Antibody design against a streptococcal MarR family regulator

The target is a MarR family transcriptional regulator from Streptococcus, possibly a single domain of it: MSHSYALVLFILNQENGKRCKDLAEILCISPPSLSKLVTKLAHQELVTITQDGRIKNIYITDKRRELIPEILQIFNETREKFMEMNQDYNLSGFIKDVNYLREKLK

The starting design is an antibody Fv with a heavy and a light variable domain: VH: EVQLQQSGPELVKPGASVKVSCKASGYTFTNQEMYWVKQSHGKSLEWIGYIAPKSGETSYNQKFKGKATLTVDKSSSTAFMHLNSLTSEDSAVYYCARFGPNGVNNLGYWGQGTSVTVSS VL: DIVLTQSPASLAVSLGQRATISCKASQSLEDEDDFSLNWYQQKPGQPPKLLIYAIEYLASAIPARFSGSGSGTDFTLNIHPVQEEDAATYYCQQGTDDSVTFGGGTKLEIK

Predicted starting complex, target first:
Amino acid sequence: MSHSYALVLFILNQENGKRCKDLAEILCISPPSLSKLVTKLAHQELVTITQDGRIKNIYITDKRRELIPEILQIFNETREKFMEMNQDYNLSGFIKDVNYLREKLK
Amino acid sequence: EVQLQQSGPELVKPGASVKVSCKASGYTFTNQEMYWVKQSHGKSLEWIGYIAPKSGETSYNQKFKGKATLTVDKSSSTAFMHLNSLTSEDSAVYYCARFGPNGVNNLGYWGQGTSVTVSS
Amino acid sequence: DIVLTQSPASLAVSLGQRATISCKASQSLEDEDDFSLNWYQQKPGQPPKLLIYAIEYLASAIPARFSGSGSGTDFTLNIHPVQEEDAATYYCQQGTDDSVTFGGGTKLEIK
């Protein structure tokens, strides 16, 4: 599972039903790139999509429960590698968010 | 299961109007758009338009503006397509359709079709 | 204003062989939001049935002998091995938030 997919699932687990537009902004990617990512997640039955005109909301499914430990492991590995490479760089905001998700996902 | 049940066949005179219904079941009606598609005999499929049941927002193929009017009744989970000023060119099978579960802009669920025949 | 051109208009394929159906778009829409290139099967007296969505993904319960590929303006549906139940008309369809267009159809017969 790529880190982009894991990040989408974490965001939706904290606040389900986010708009595609808002997800694209949070992930700092283009709307077409988000659409491809969401389509792949929907194909894997990890998310569902509702639509009202141009408004699209994305919902994490119950299948994500099987992936929560894997998702946490990916974030931990990414954090550890980044901290090793950037020991003087301040990541307090990111680390705070990751730790918050770990506590909520237990 | 998702089901789209359309009203029965229509035989009508030129100049008349017809209202085709599409009753939805097996999902939350207001969470998904309803699309309408025309298929003339021996020809391909043409998109007519869609309606978003929650907001009532509609979008039409320019070819069908003025010809088709899309509405919904939320309480009965039913979508309607009204065709006015019918001519022989309006004789076709009309489908309602909804997006499939695995993405957007693909029509994964279809009604059985409603035959409209305009004869003089 | 997008035109989808399917080729061939009809083909006859022997049981167990490969059928290849082409769909060519008049312009690329891959950079549009929510772009999808889809394939449908339609048998007489029935509504279309979704086979492939978003170029390459099999719809639910569709056999793996169906596959989709392509990019830019050129897209392909492959059926291998062809079975008797595959006799039908096949349509490509493009969709974006602003546009829905169908191809003209390709009739597949089993010889």

The site of interest has a helical part, made of target residues P31, P32, S35, K36, T39, K40, A42 and H43. Beside it lie the strand residues V47 through D52 and K56, and the loop residues E45, G53 and R54. Antibody residues are always marked heavy or light, and unmarked residues belong to the target. Numbering runs sequentially along each chain and follows no antibody scheme.

All structures here are computational predictions, and every outcome is calculated from the modelled interface rather than measured. The starting design, which has no reliable docked position, serves as the current lead until a mutant improves on it.

1. Heavy Q32→Y/N102→R decreases predicted affinity. The replacements put an aromatic ring in CDR-H1 and a long, positively charged side chain in CDR-H3, each in place of an amide. Neither the starting design nor the mutant can be placed on the target with confidence, so no contact explains the decrease. Both replacements are dropped.

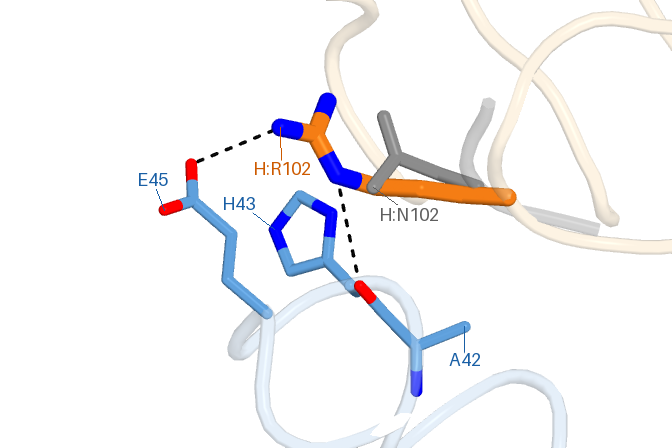
Heavy N102→R is shown near target A42, H43 and E45, with the old side chain gray, the new one orange and the target's residues blue, as in every close-up. Throughout, dashed lines are the polar contacts of just the one model drawn; a bond that most other predictions lack is treated as absent in the text.

2. With heavy N102→R alone, predicted affinity is essentially unchanged. The binding position remains uncertain, so an arginine in CDR-H3 is not enough to settle this antibody on the target. The comparison with the first mutant suggests that the loss there came from the tyrosine or from the pairing. The starting design remains the current lead.

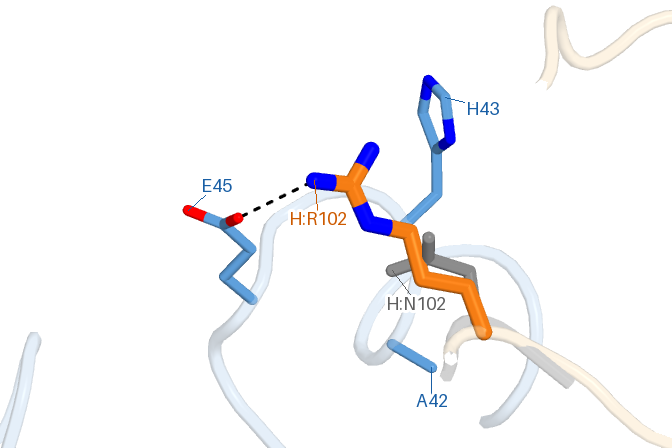
Heavy N102→R is shown with target A42, H43 and E45.

3. The pair heavy N31→S/K54→H is computed to be unfavorable. It shortens a polar side chain in CDR-H1 and exchanges a flexible, charged lysine in CDR-H2 for a mostly neutral ring. Without a dependable model of either complex, we cannot trace the loss to a contact or to one replacement. Neither is kept.

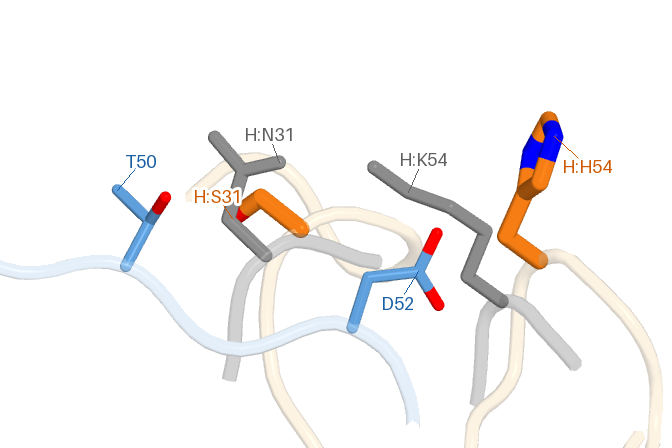
Heavy N31→S/K54→H is shown beside target T50 and D52.

4. Predicted affinity falls with light D31→I/D98→E. The first replacement trades a CDR-L1 carboxylate for a branched hydrocarbon, while the second keeps a CDR-L3 charge and extends its reach. The docking is still unresolved and offers no structural explanation, and the starting design stays in place.

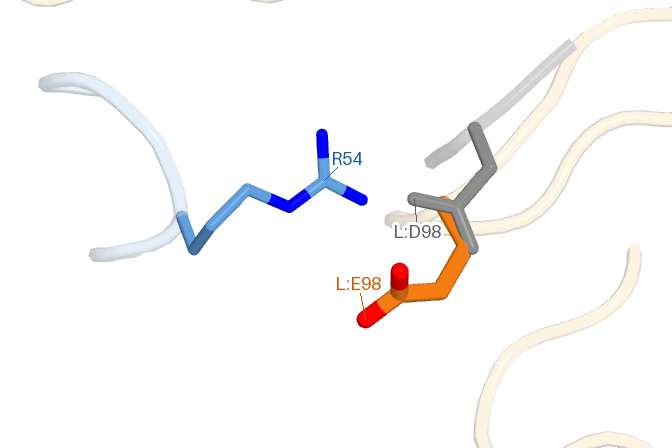
Light D98→E is shown next to target R54.

5. Heavy N102→G increases predicted affinity. The antibody now takes up a credible position, with the CDR-H3 glycine lying lightly against target T39, A42 and I49. Such faint contact is unlikely to supply much binding energy itself. More plausibly, the asparagine fitted poorly where helix meets strand, or glycine lets the loop adopt a more suitable shape. In this complex, heavy Q32 hydrogen bonds to the backbone of target I49, and light D97 forms a salt bridge with target K56. This mutant becomes the current lead.

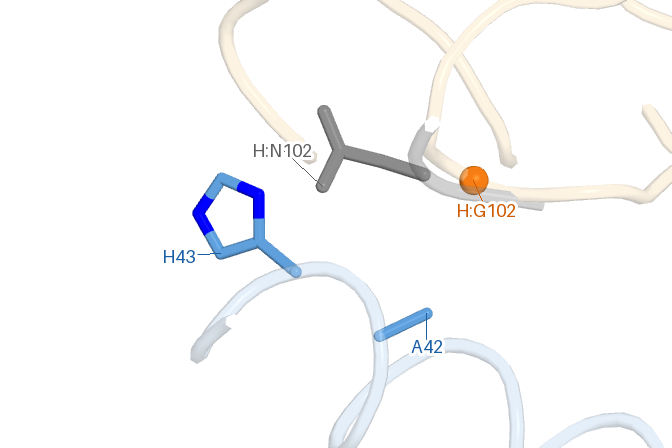
Heavy N102→G is shown with target A42 and H43.

6. Heavy Q32→Y leaves predicted affinity about where it was. The glutamine's hydrogen bond to the target I49 backbone disappears, and the tyrosine only grazes I49 and Q51. In CDR-L1, light D33 gains contact with target P31 while light D34 loses its hydrogen bond to S35. The glutamine's bond therefore seems dispensable in this setting, or its loss is offset elsewhere. The current lead keeps the glutamine.

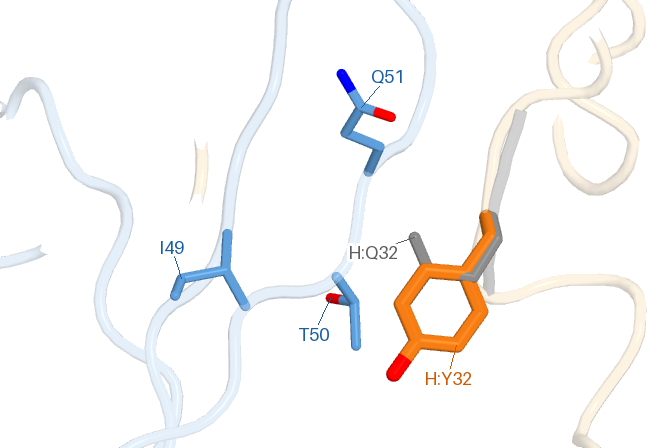
Heavy Q32→Y is shown against target I49, T50 and Q51.

7. For heavy G102→R combined with light D97→P, predicted affinity falls sharply. The model no longer finds a trustworthy position for the antibody. Proline removes the carboxylate that paired with target K56 and constrains the CDR-L3 backbone, while arginine adds bulk where glycine sat close to the target. Either could upset the fit, and the double mutant cannot tell us which does. Both replacements are discarded.

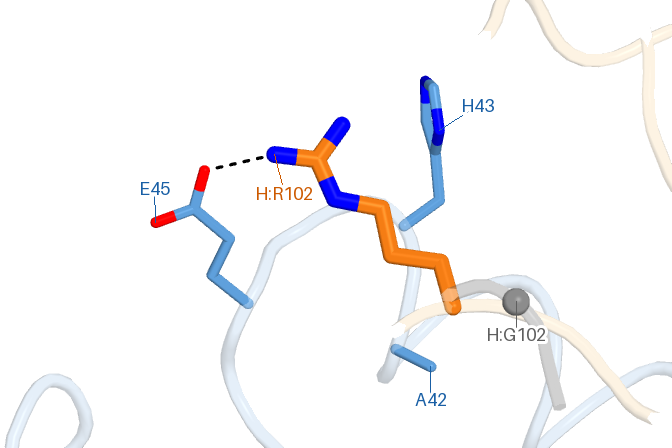
Heavy G102→R is shown near target A42, H43 and E45.

8. Heavy Y50→F together with light Y53→F is computed to be strongly unfavorable. Each replacement removes only a hydroxyl group, yet the docking becomes uncertain again. In the current lead, heavy Y50 of CDR-H2 just brushes target G53, whereas the framework residue light Y53 both rests against H43 and hydrogen bonds to it. Loss of that bond is the more obvious suspect, but the heavy replacement may also contribute. Both tyrosines stay.

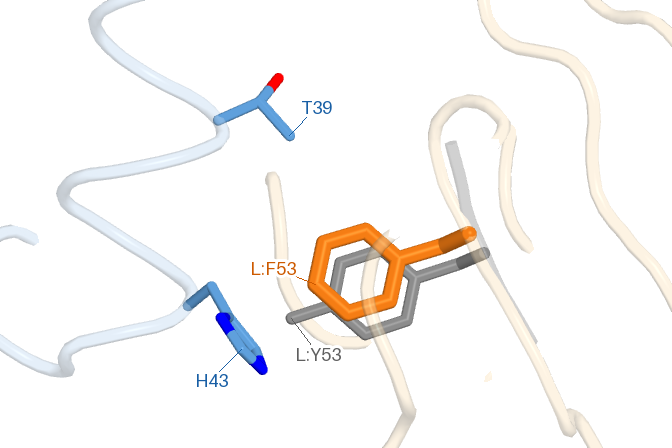
Light Y53→F is shown with target T39 and H43.

9. Light D97→E makes no appreciable difference to predicted affinity. The aspartate pairs with target K56, and the longer glutamate instead lies against R54 and forms its salt bridge there. With two basic residues nearby, a CDR-L3 carboxylate can apparently change partners at little cost. Light D33 again gains contact with target P31, and light D34 lets go of S35. The replacement is not carried forward.

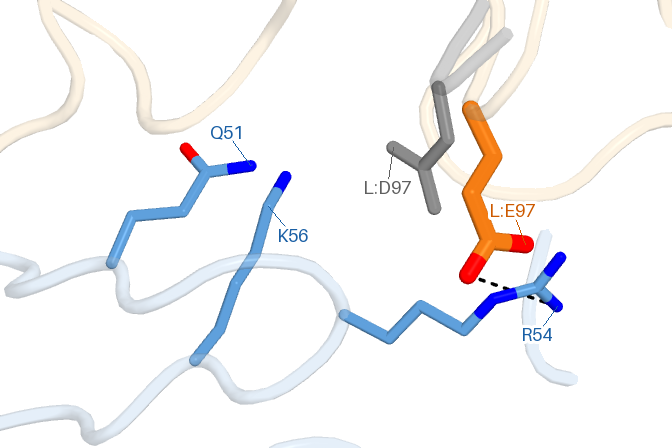
Light D97→E is shown among target Q51, R54 and K56.

10. Predicted affinity holds steady with heavy P101→Q. Neither residue makes a lasting contact from this CDR-H3 position, although the surroundings adjust. Heavy V104 settles against target T39, and light D33 meets P31 and hydrogen bonds through its backbone to S35. Light D34 meanwhile loses its bond to S35 and its close fit against K56. These gains and losses appear to cancel, and the proline is retained.

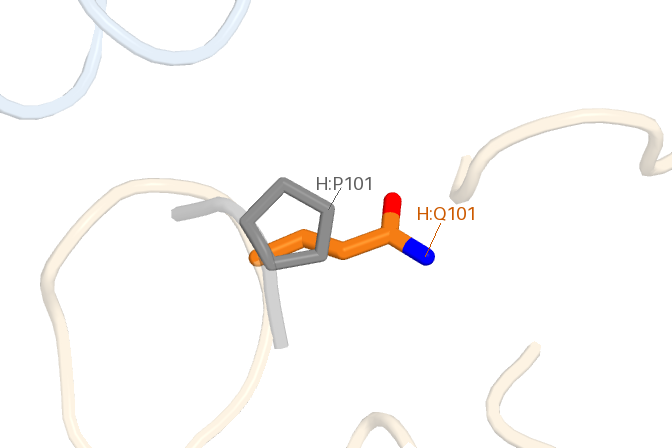
Heavy P101→Q is shown with no target residue close enough to be drawn.

11. Heavy E33→N produces a large increase in predicted affinity. Both residues lie against target Q51 and G53 and hydrogen bond to the G53 backbone, but the asparagine bonds to Q51 through its own main chain. Its neighbors also engage: heavy Y35 gains a hydrogen bond to Q51, and heavy Y50 closes onto G53.

A shorter, neutral side chain probably lets the heavy chain sit more snugly on this strand and loop, and avoids burying a negative charge near target D52. The gain comes even though light D34 loses its contacts with S35 and K56, including a salt bridge, while light D33 picks up P31. This mutant is the new current lead.

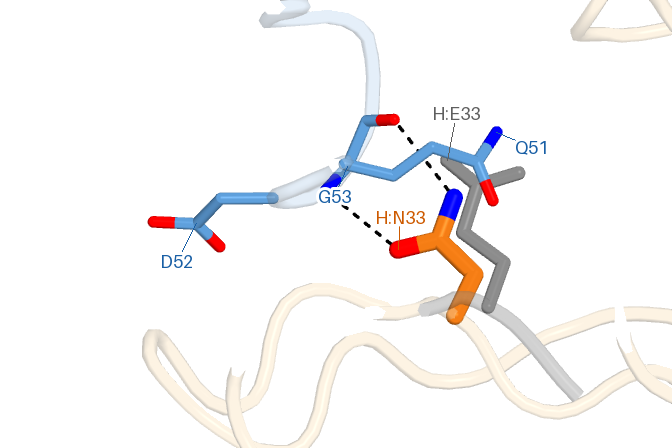
Heavy E33→N is shown with target Q51, D52 and G53.

12. Light D33→S is computed to be roughly neutral. Like the aspartate, the serine sits against target P31 and P32 and makes a main-chain hydrogen bond to S35. None of these contacts needs a carboxylate, which likely explains the tolerance in CDR-L1. Heavy Y35 loses its bond to target Q51 without an evident net cost. The current lead is unchanged.

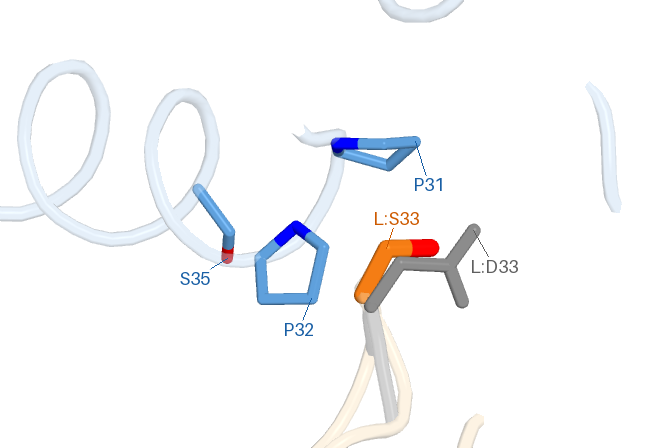
Light D33→S is shown beside target P31, P32 and S35.

13. Predicted affinity rises with heavy F99→Y/G102→R. In the current lead, the glycine makes a main-chain hydrogen bond to target T39. The arginine instead lies along A42, E45 and T48, forms a salt bridge with E45, and hydrogen bonds to the A42 backbone, while its main chain pairs with that of I49. At heavy position 99, either ring rests on target Q51. Light D34 regains its contact and salt bridge with K56, although heavy N33 eases away from G53 and light D33 loses its bond to S35.

The new contacts point toward the arginine, but the credit cannot be separated from the tyrosine. Arginine did not help in mutants 1, 2 or 7, so its value seems to depend on its surroundings, perhaps on heavy N33 or Y99. Both replacements enter the current lead.

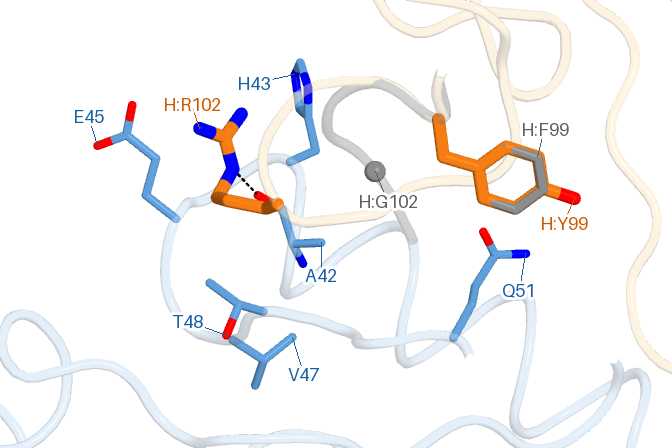
Heavy F99→Y/G102→R is shown with target A42, H43, E45, V47, T48 and Q51, the old binder being laid onto the new pose.

14. Heavy S55→Q is computed to be unfavorable. The CDR-H2 serine hydrogen bonds to target D52 through both its side chain and its backbone, whereas the glutamine keeps no stable contact. Heavy E57 also comes close to D52, bringing like charges together, and heavy R102 loses its A42 bond and T48 contact. Heavy Q32 gains a main-chain bond to Q51 as heavy N33 loses one, and heavy N33 returns to G53. The short hydroxyl side chain seems better sized for D52, and the serine stays.

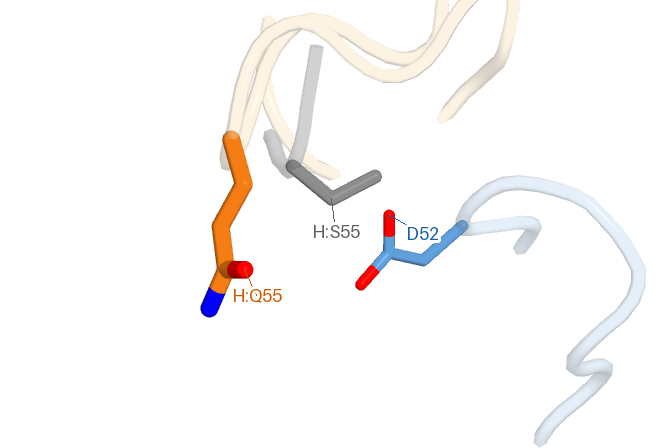
Heavy S55→Q is shown next to target D52.

15. With light Y53→N, predicted affinity decreases. The tyrosine's ring contact and hydrogen bond with target H43 are lost, and the asparagine only skims T39. Heavy R102 moves against H43 and gives up its bonds to A42 and I49, along with its contact on T48. Asparagine can form hydrogen bonds but appears too short to do so here. Taken with mutant 8, this suggests that both the reach and the hydroxyl of tyrosine matter, and the replacement is rejected.

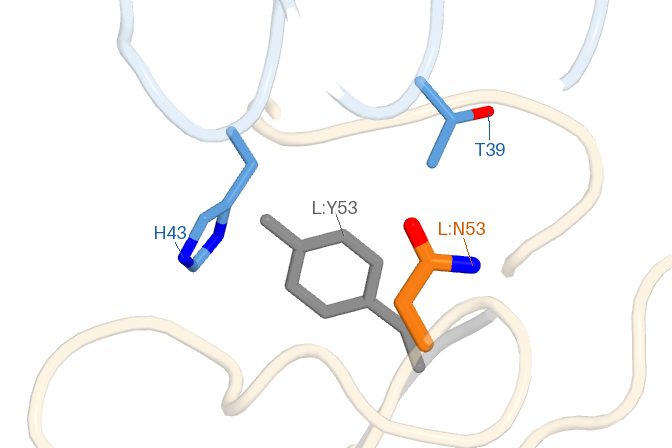
Light Y53→N is shown near target T39 and H43.

16. Light L58→Q has little effect on predicted affinity. Leucine and glutamine each make only glancing contact with target H43, and no other contact changes. This CDR-L2 position seems peripheral enough to accept either a nonpolar or a polar side chain. The current lead keeps leucine.

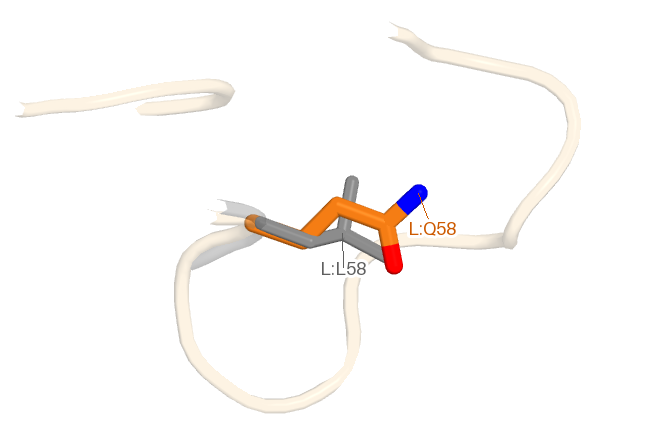
Light L58→Q is shown without target residues, none being near enough to draw.

17. Predicted affinity falls for light Y57→S. The CDR-L2 tyrosine covers target T39, K40 and H43 on the helix, and the serine makes no persistent contact. Heavy R102 also loses its bond to the A42 backbone, and light D34 fits less closely against K56. Since serine retains a hydroxyl, the likely loss is the broad ring that carries it out over the helix. The tyrosine is kept.

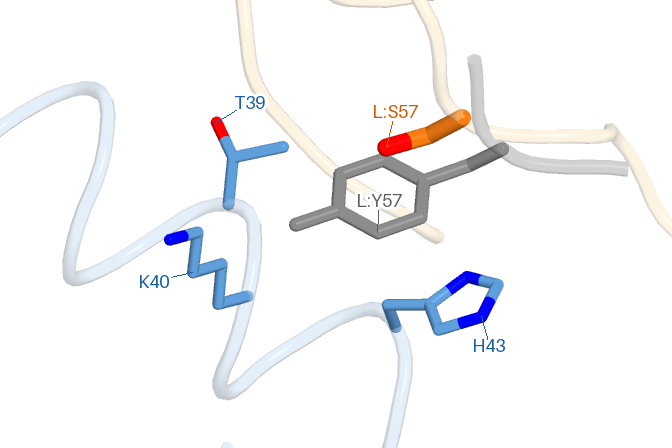
Light Y57→S is shown with target T39, K40 and H43.

The best design overall is mutant 13, which differs from the start by heavy E33→N/F99→Y/N102→R. It has a confidently modelled interface and far higher predicted affinity than the starting design.

Its sequence is: VH: EVQLQQSGPELVKPGASVKVSCKASGYTFTNQNMYWVKQSHGKSLEWIGYIAPKSGETSYNQKFKGKATLTVDKSSSTAFMHLNSLTSEDSAVYYCARYGPRGVNNLGYWGQGTSVTVSS VL: DIVLTQSPASLAVSLGQRATISCKASQSLEDEDDFSLNWYQQKPGQPPKLLIYAIEYLASAIPARFSGSGSGTDFTLNIHPVQEEDAATYYCQQGTDDSVTFGGGTKLEIK

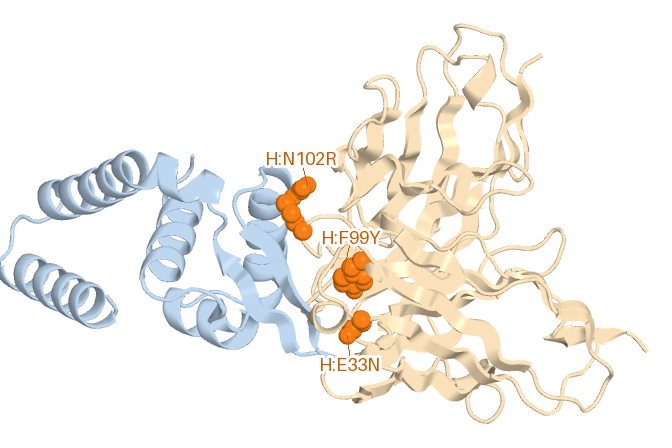
The whole final complex is shown with the target pale blue, the antibody pale orange and the side chains that differ from the start as orange spheres.

Along the target's strand and loop from I49 to G53, the predictions favor a close fit by compact, neutral hydrogen bonding residues. Asparagine at heavy 33 gives the largest gain from a single replacement, and serine at heavy 55 suits target D52. Heavy N31 and Q32 bond to the strand's backbone, and heavy Y35, Y50 and Y99 surround Q51 and G53. Arginine at heavy 102 reaches target E45 and links helix to strand, but it is favored only in the design that also carries heavy N33 and Y99.

On the helix, the predictions favor tyrosines at light 53 and 57, covering target T39, K40 and H43. Acidic residues at light 34, 97 and 98 complement target K56 and R54, with either aspartate or glutamate tolerated at light 97. Heavy 32 and 101 and light 33 and 58 accept the alternatives tried in a docked design, without gain. The computed results argue against glutamate at heavy 33, a longer side chain at heavy 55, and small residues in place of the light chain's helix-facing tyrosines. They also advise caution with proline at light 97 and with removing the hydroxyls of heavy Y50 and light Y53, though those replacements were tested only in pairs.